Side-chain changes in a nanobody against a FeoA-like protein

The target is the ferrous iron transporter FeoA-like domain-containing protein from Lactobacillales.

Target sequence: MKLLELKLKEEAVIKKVAHPDEQMNQRLLDLGFYAGGRVKMVLISPKKDPKAYEVRGTVIAIRNDDAKYIEVEVEE

Starting nanobody, numbered sequentially rather than by an antibody scheme: DVQLVESGGGLVQAGGSLRLSCAASGFTFSDYDMYWGRQAPGKGREWVSGILEVFKYRYYASSVKGRFTISRDNAKNTLYLQMNNLKPEDTALYYCATNGFSSYSSLGGGLYWGQGTQVTVSS

Structure prediction before any mutation:
């Protein structure tokens, strides 16, 4: 599933980060969005875009247009 | 060009207080989420606090919660960190940062940060 499809307070493991813009892809990696990393959706803006995610000890807001390139798997 | 310049660091006794400032230029400051990070000698970098403008949300690392307060003054393009009840383990280079993911911005790609200001807490 894609990162933006997480429900509020849902946790997941990042499976793949493949942003088509190489510069944006590197920024995501630098912030802690990498395969095997853990992520939790923690805030939804009034317009439902952007959303904010807890990753690597901080909270990062990401637009849906960027978050759709991050694949995650919810832990069950 | 994007510039972030930190100031307000120094040497302080344990239990003391400091207020850090981060002067921002080269972008529309009010549109961006802002963060404070730190790096202690011989340790990795850690995020300390963030202020997410769209969400009106303030984040604090557990080690500083209740002691540090993040704030911003958009009219002055300045980010602040009020640090109270300082401990020797708070000794680090403190830097402010921004990123372009959360805005309608002209920043383009990249994670931007300043050179940092040193905070040293003596016991």
């Amino acid at each position: 599933m894609k990162l933006l499809e997480l429900k509020l307070k849902e946790e997941a493991v990042i499976k793949k980060v493949a942003h088509p813009d190489e510069q944006m892809n590197q920024r995501l990696l630098d912030l802690g969005f990498y395969a095997g990393g853990r992520v939790k959706m923690v805030l939804i803006s009034p317009k439902k875009d952007p959303k904010a995610y807890e990753v690597r000890g901080t909270v990062i807001a990401i637009r849906n247009d960027d978050a759709k390139y991050i694949e995650v798997e919810v832990e069950e | 060009d994007v510039q972030l310049v930190e100031s307000g660091g120094g040497l302080v006794q344990a239990g003391g207080s400091l207020r850090l400032s981060c002067a921002a230029s080269g972008f529309t400051f009010s549109d961006y989420d802002m963060y404070w990070g730190r790096q202690a000698p011989g340790k990795g970098r850690e995020w300390v606090s963030g202020i997410l403008e769209v969400f009106k949300y303030r984040y604090y690392a557990s080690s500083v919660k209740g002691r540090f307060t993040i704030s911003r003054d958009n009219a002055k393009n300045t980010l602040y960190l009020q640090m109270n009840n300082l401990k020797p383990e708070d000794t680090a280079l403190y830097y402010c940062a921004t990123n372009g993911f959360s805005s309608y911005s002209s920043l383009g790609g990249g994670l931007y940060w300043g050179q940092g200001t040193q905070v040293t807490v003596s016991s």

All structures and binding outcomes here are predicted, and none has been measured.

Design 1. With proline in place of Val54 and tyrosine in place of Phe55, both in the binder's CDR2, predicted binding is weaker. Originally, Val54 rests on target Pro50, while Phe55 lies against target Leu43, Ile44, Ser45, Pro50, Lys51, Ala52 and Ala61. The variant cannot be placed reliably, so contacts cannot explain the loss. The starting nanobody remains the baseline.

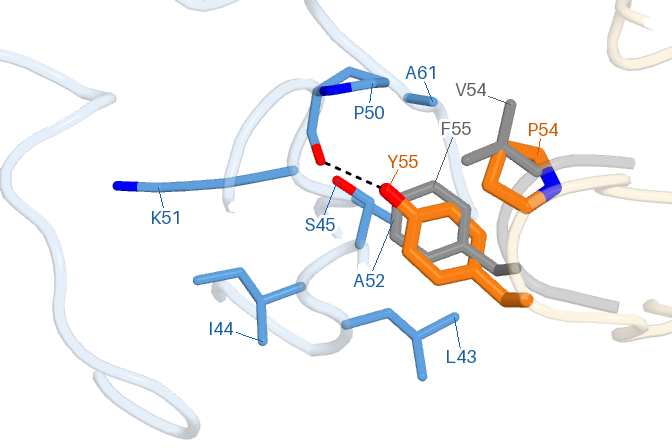
Proline in place of Val54 and tyrosine in place of Phe55, with old side chains gray, new ones orange, and target residues, including Leu43 and Pro50, blue. These views use one predicted model apiece and draw its polar contacts as dashes; the description keeps to bonds found in a majority of the models.

Design 2. Isoleucine in place of Leu111, in CDR3, is expected to help. Leucine touches Leu31 on a target helix, and isoleucine reaches neighbouring Asp30 as well. Branching nearer the backbone may suit this surface. Binder Tyr104 gains a backbone hydrogen bond to target Arg63, while binder Gly108 loses one to target Arg27. Ile111 joins the baseline.

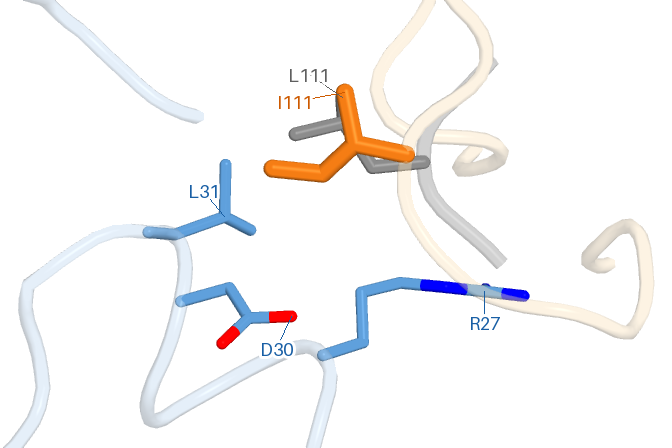
Isoleucine in place of Leu111, beside target Arg27, Asp30 and Leu31.

Design 3. Asparagine in place of Phe101, in CDR3, is inferior by the score. The ring covers target Met24, Arg27, Leu31 and Ile60, whereas asparagine meets only Arg63. A small polar group probably serves this largely nonpolar patch poorly. Backbone hydrogen bonds from binder Tyr104 and Leu107 also disappear, and the change is dropped.

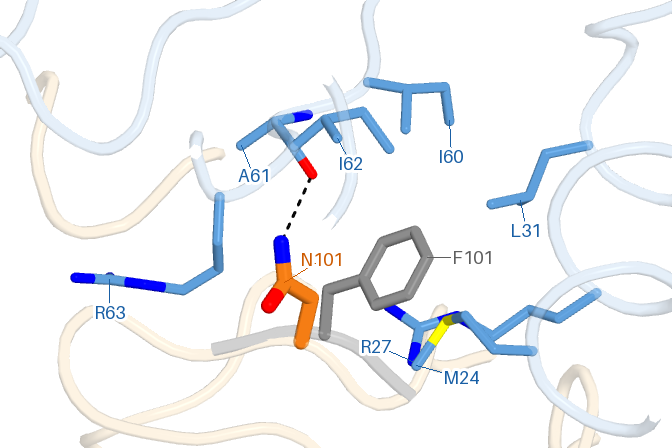
Asparagine in place of Phe101, with target Met24, Arg27, Leu31, Ile60 and Arg63.

Design 4. With methionine in place of Phe101, the modelled interaction gets much stronger. Methionine keeps target Met24 and Arg27 but gives up Leu31 and Ile60. Meanwhile, the backbone of binder Asn99 bonds to target Arg27, and framework Trp47 reaches target Gly57. A flexible hydrophobic chain may let the loop settle better than a rigid ring does, even while touching less itself. This becomes the baseline.

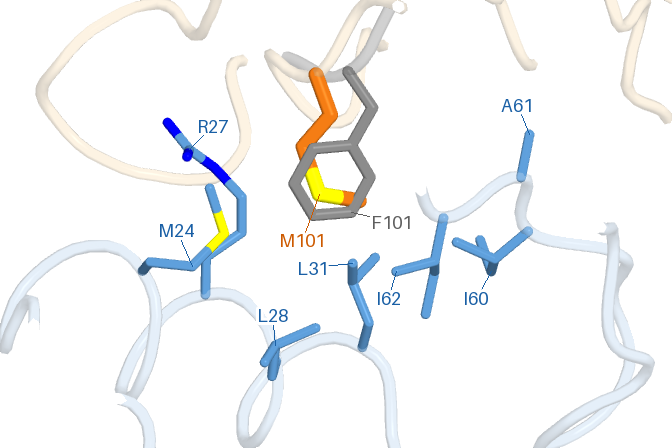
Methionine in place of Phe101, with target Met24, Arg27, Leu28 and Leu31.

Design 5. Threonine in place of Ser105, in CDR3, leaves predicted binding about the same. Either side chain only grazes target Arg63, so the added methyl group apparently has little to act on. Serine stays.

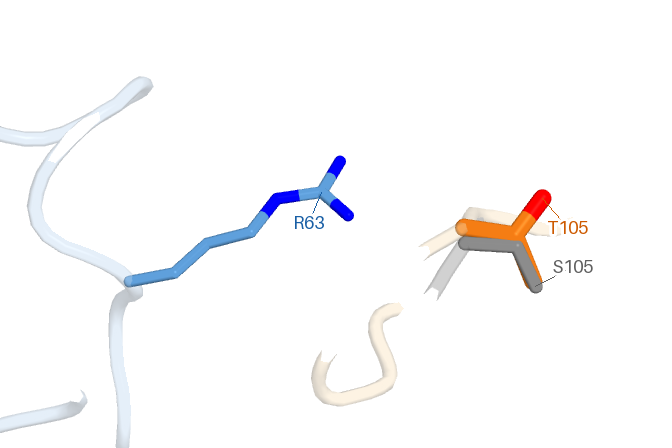
Threonine in place of Ser105, near target Arg63.

Design 6. Tryptophan in place of Ile111 is expected to hurt greatly. The large ring keeps target Leu31 and trades Asp30 for Ile60, which binder Tyr35 no longer touches. Binder Met101 gains packing, but Asn99 and Leu107 lose their backbone hydrogen bonds to target Arg27. The bulk seems to displace useful neighbours, and the baseline keeps isoleucine.

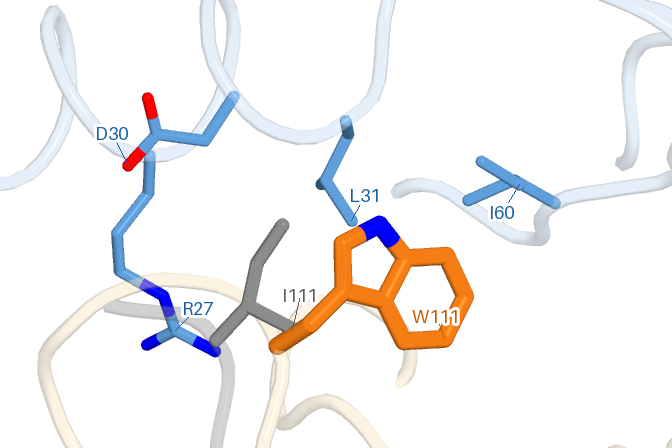
Tryptophan in place of Ile111, with target Arg27, Asp30, Leu31 and Ile60.

Design 7. Predicted binding is much weaker with glutamine in place of Ser102, in CDR3. Serine brushes target Arg63, whereas glutamine settles against target Ala61. Binder Phe55 loses that same alanine, and binder Asn99 loses target Arg27 and Leu31. The longer chain probably intrudes on existing packing, outweighing new contacts from binder Met101 and Gly109. The change is set aside.

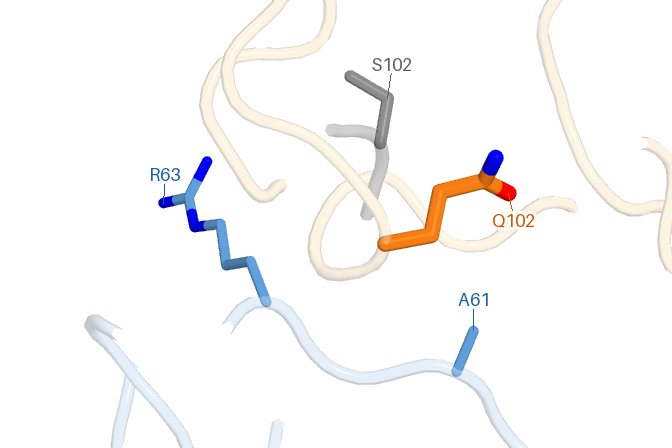
Glutamine in place of Ser102, near target Ala61 and Arg63.

Design 8. Alanine in place of Ser103, in CDR3, is about level with the baseline by the score. Serine's faint contact with target Pro50 and Arg63 becomes packing against Pro50 alone. The hydroxyl appears dispensable, but removing it brings no clear benefit, so serine is retained.

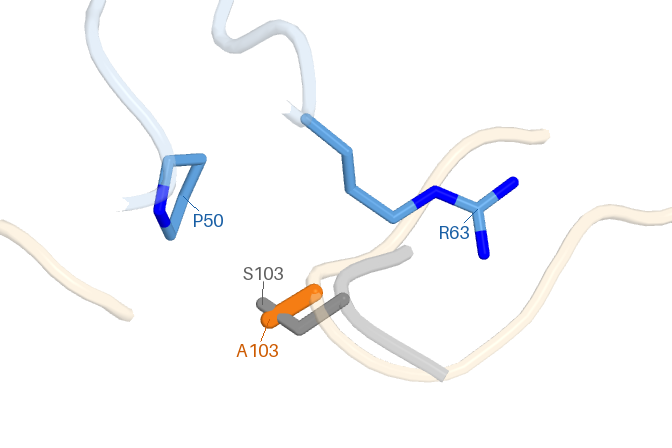
Alanine in place of Ser103, near target Pro50 and Arg63.

Design 9. With aspartate in place of Leu52 and phenylalanine in place of Tyr57, both in CDR2, the modelled interaction gets far weaker. In the baseline both residues lean on target Val59, and Tyr57 also meets target Leu43. No trustworthy bound arrangement emerges for the variant. Burying a charge against valine could be costly, but the changes are not tested apart. Neither is kept.

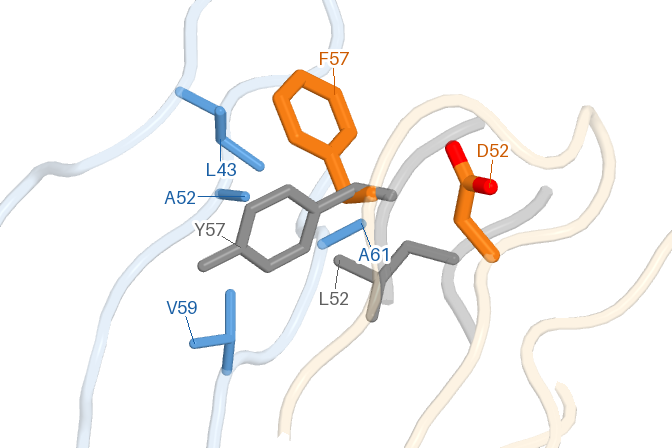
Aspartate in place of Leu52 and phenylalanine in place of Tyr57, laid onto the baseline pose beside target Leu43 and Val59.

Design 10. Glutamate in place of Leu107, in CDR3, is far inferior by the score. The leucine backbone bonds to target Arg27, but glutamate finds no lasting partner despite its complementary charge. Binder Asn99 and Gly110 also lose their bonds to that arginine, although Asn99 and Met101 gain contacts elsewhere. This suggests an unfavourable rearrangement of the loop, and the baseline stands.

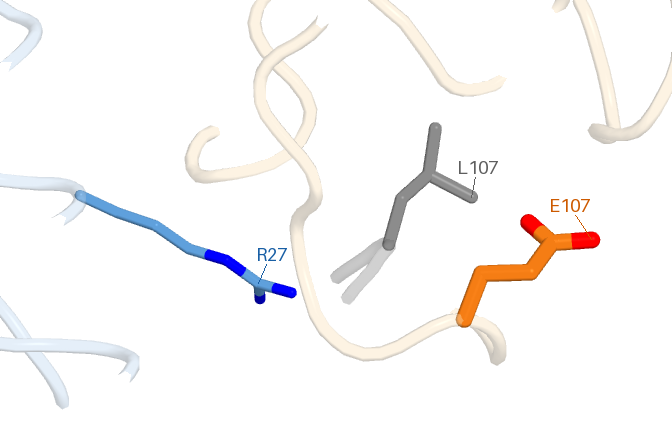
Glutamate in place of Leu107, with target Arg27.

Design 11. Valine in place of Phe55, together with proline in place of Gly108 in CDR3, makes little difference to predicted binding. Valine retains only target Leu43, Ser45 and Ala52 from the ring's broad footprint. Proline, like glycine, skims target Gln23 and Arg27. New hydrogen bonds from binder Ser102, Ser105 and Ser106 to target Arg63 may offset the reduced packing and a lost bond from binder Gly110. The pair is not adopted.

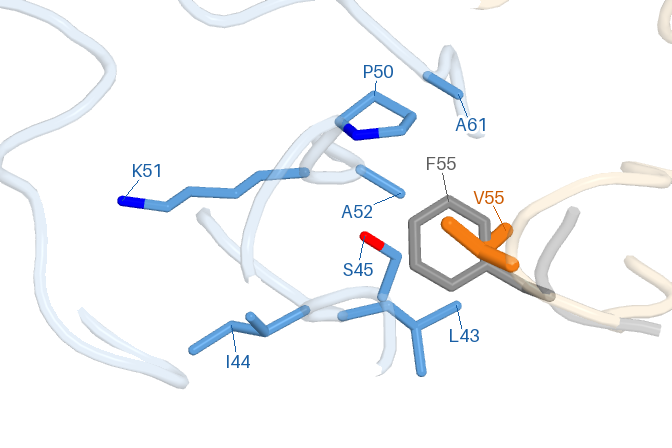
Valine in place of Phe55, with target Leu43, Ser45, Pro50 and Ala52.

Design 12. The modelled interaction gets much weaker with glutamate in place of Met101. Glutamate forms salt bridges with target Arg27 and Arg63, but leaves target Met24 and approaches the negative charge of target Asp66. Binder Val54, Asn99 and Leu107 lose contacts too. The salt bridges probably cannot repay the repulsion, the lost packing and the cost of stripping water from a charge. Methionine remains.

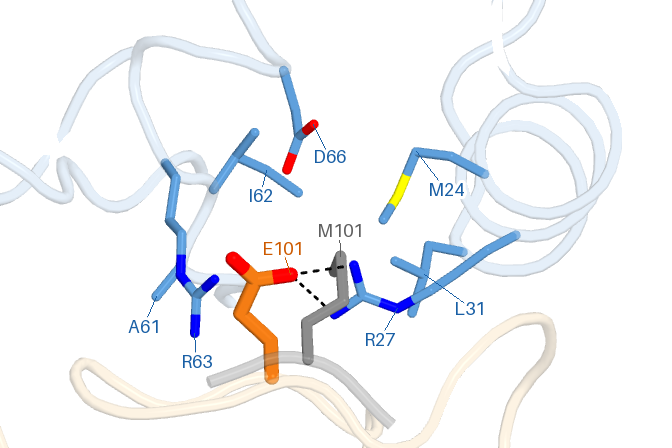
Glutamate in place of Met101, among target Met24, Arg27, Arg63 and Asp66.

Design 13. Combining methionine in place of Phe55 with glutamine in place of Gly110, in CDR3, is expected to hurt considerably. Methionine abandons the ring's whole patch and touches only target Pro46. Glutamine hardly reaches target Arg27, to which the glycine backbone is bonded in the baseline. Either loss could be responsible, and both changes are discarded.

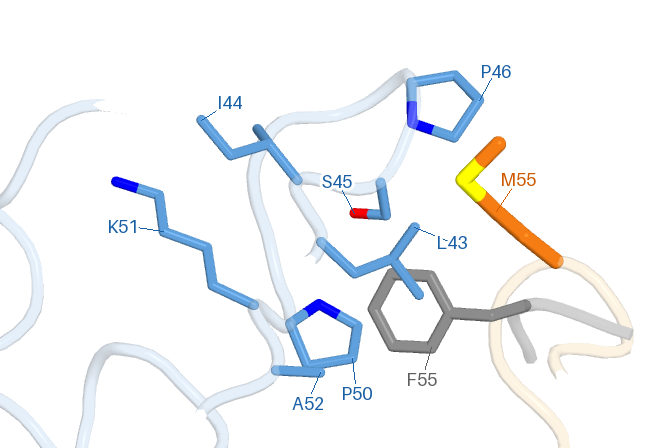
Methionine in place of Phe55, with target Leu43, Ser45, Pro46 and Pro50.

Design 14. With phenylalanine in place of Ser103 and proline in place of Gly108, predicted binding is stronger. Where serine makes only glancing contact, phenylalanine lies against target loop residues Asp49, Pro50 and Arg63, and its backbone bonds to Arg63. Position 108 still just brushes target Gln23 and Arg27. The contacts point toward the ring, but proline might also stiffen CDR3, and neither change is tested alone. Both enter the baseline.

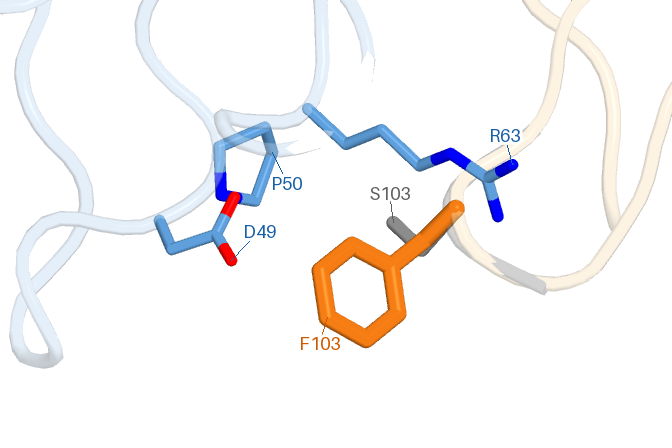
Phenylalanine in place of Ser103, beside target Asp49, Pro50 and Arg63.

Design 15. Tryptophan in place of Tyr59, in CDR2, leaves the modelled interaction essentially unchanged. Both rings lie along target Gly57, Thr58 and Val59. Tryptophan lacks tyrosine's hydrogen bond to the Gly57 backbone, and binder Tyr57 loses target Val59, though the larger ring may compensate. The baseline keeps tyrosine.

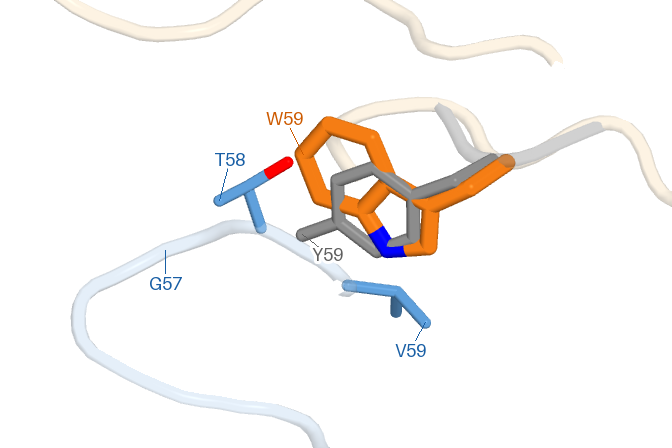
Tryptophan in place of Tyr59, along target Gly57, Thr58 and Val59.

Design 16. The design with tryptophan in place of Asn99 and isoleucine in place of Met101, both in CDR3, is markedly inferior by the score. Each position keeps its contacts, with tryptophan adding target Ile60 and Ile62 and isoleucine adding target Arg63. However, binder Trp47 loses target Gly57, and binder Phe103 loses its bond to target Arg63. These shifts do not readily explain so large a drop. Neither change is carried forward.

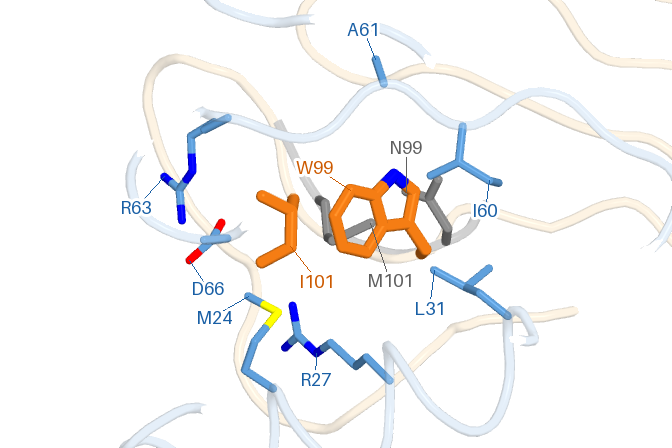
Tryptophan in place of Asn99 and isoleucine in place of Met101, with target Met24, Arg27, Leu31, Ile60 and Arg63.

Design 17. Valine in place of Phe55 and leucine in place of Met101 together give weaker predicted binding. Leucine meets target Met24 and Arg27 as methionine does, but valine holds only target Leu43 and Ala61. Binder Leu52 gains target Ala61, while binder Tyr35 loses target Ile60. Thinner packing may contribute, yet valine is tolerated in design 11, so it cannot simply take the blame. The baseline is unchanged.

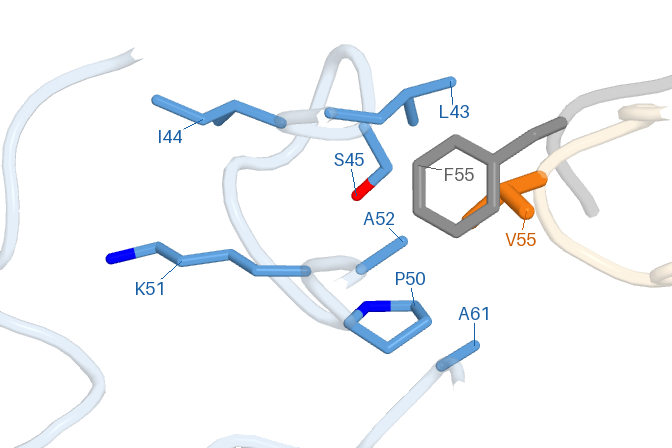
Valine in place of Phe55, with target Leu43, Pro50, Ala52 and Ala61.

The best overall is design 14, whose predicted binding is much stronger than that of the starting nanobody, with a confidently modelled interface. It carries methionine in place of Phe101, phenylalanine in place of Ser103, proline in place of Gly108 and isoleucine in place of Leu111.

Final sequence: DVQLVESGGGLVQAGGSLRLSCAASGFTFSDYDMYWGRQAPGKGREWVSGILEVFKYRYYASSVKGRFTISRDNAKNTLYLQMNNLKPEDTALYYCATNGMSFYSSLPGGIYWGQGTQVTVSS

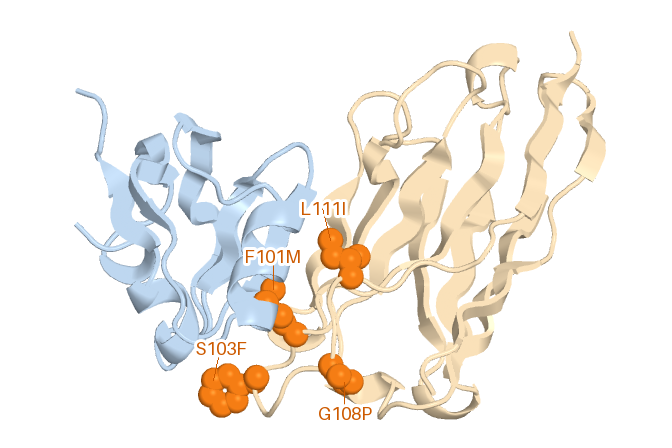
The final complex, with the target pale blue, the binder pale orange and side chains that differ from the start as orange spheres.

Against this target, the predictions favor hydrophobic and aromatic cover over its strands and adjoining loops. Binder Tyr35, Trp47, Leu52, Tyr57 and Tyr59 line the target from Gly57 to Ile60, while Val54 and Phe55 cover the region around target Pro50. Phenylalanine gives the broadest modelled contact at binder position 55, and position 59 accepts tyrosine or tryptophan.

In CDR3, they favor flexible, nonpolar methionine at 101 and compact isoleucine at 111 against the target helix, serine at 102, and phenylalanine at 103 paired with proline at 108. In this arrangement the backbones of binder Asn99, Leu107 and Gly109 bond to target Arg27, and that of Phe103 to target Arg63.

The predictions disfavor asparagine at 101, glutamine at 102, tryptophan at 111, and glutamate at 101 or 107, despite the nearby target arginines. A new contact or salt bridge is worth judging by what it displaces as well as by what it adds.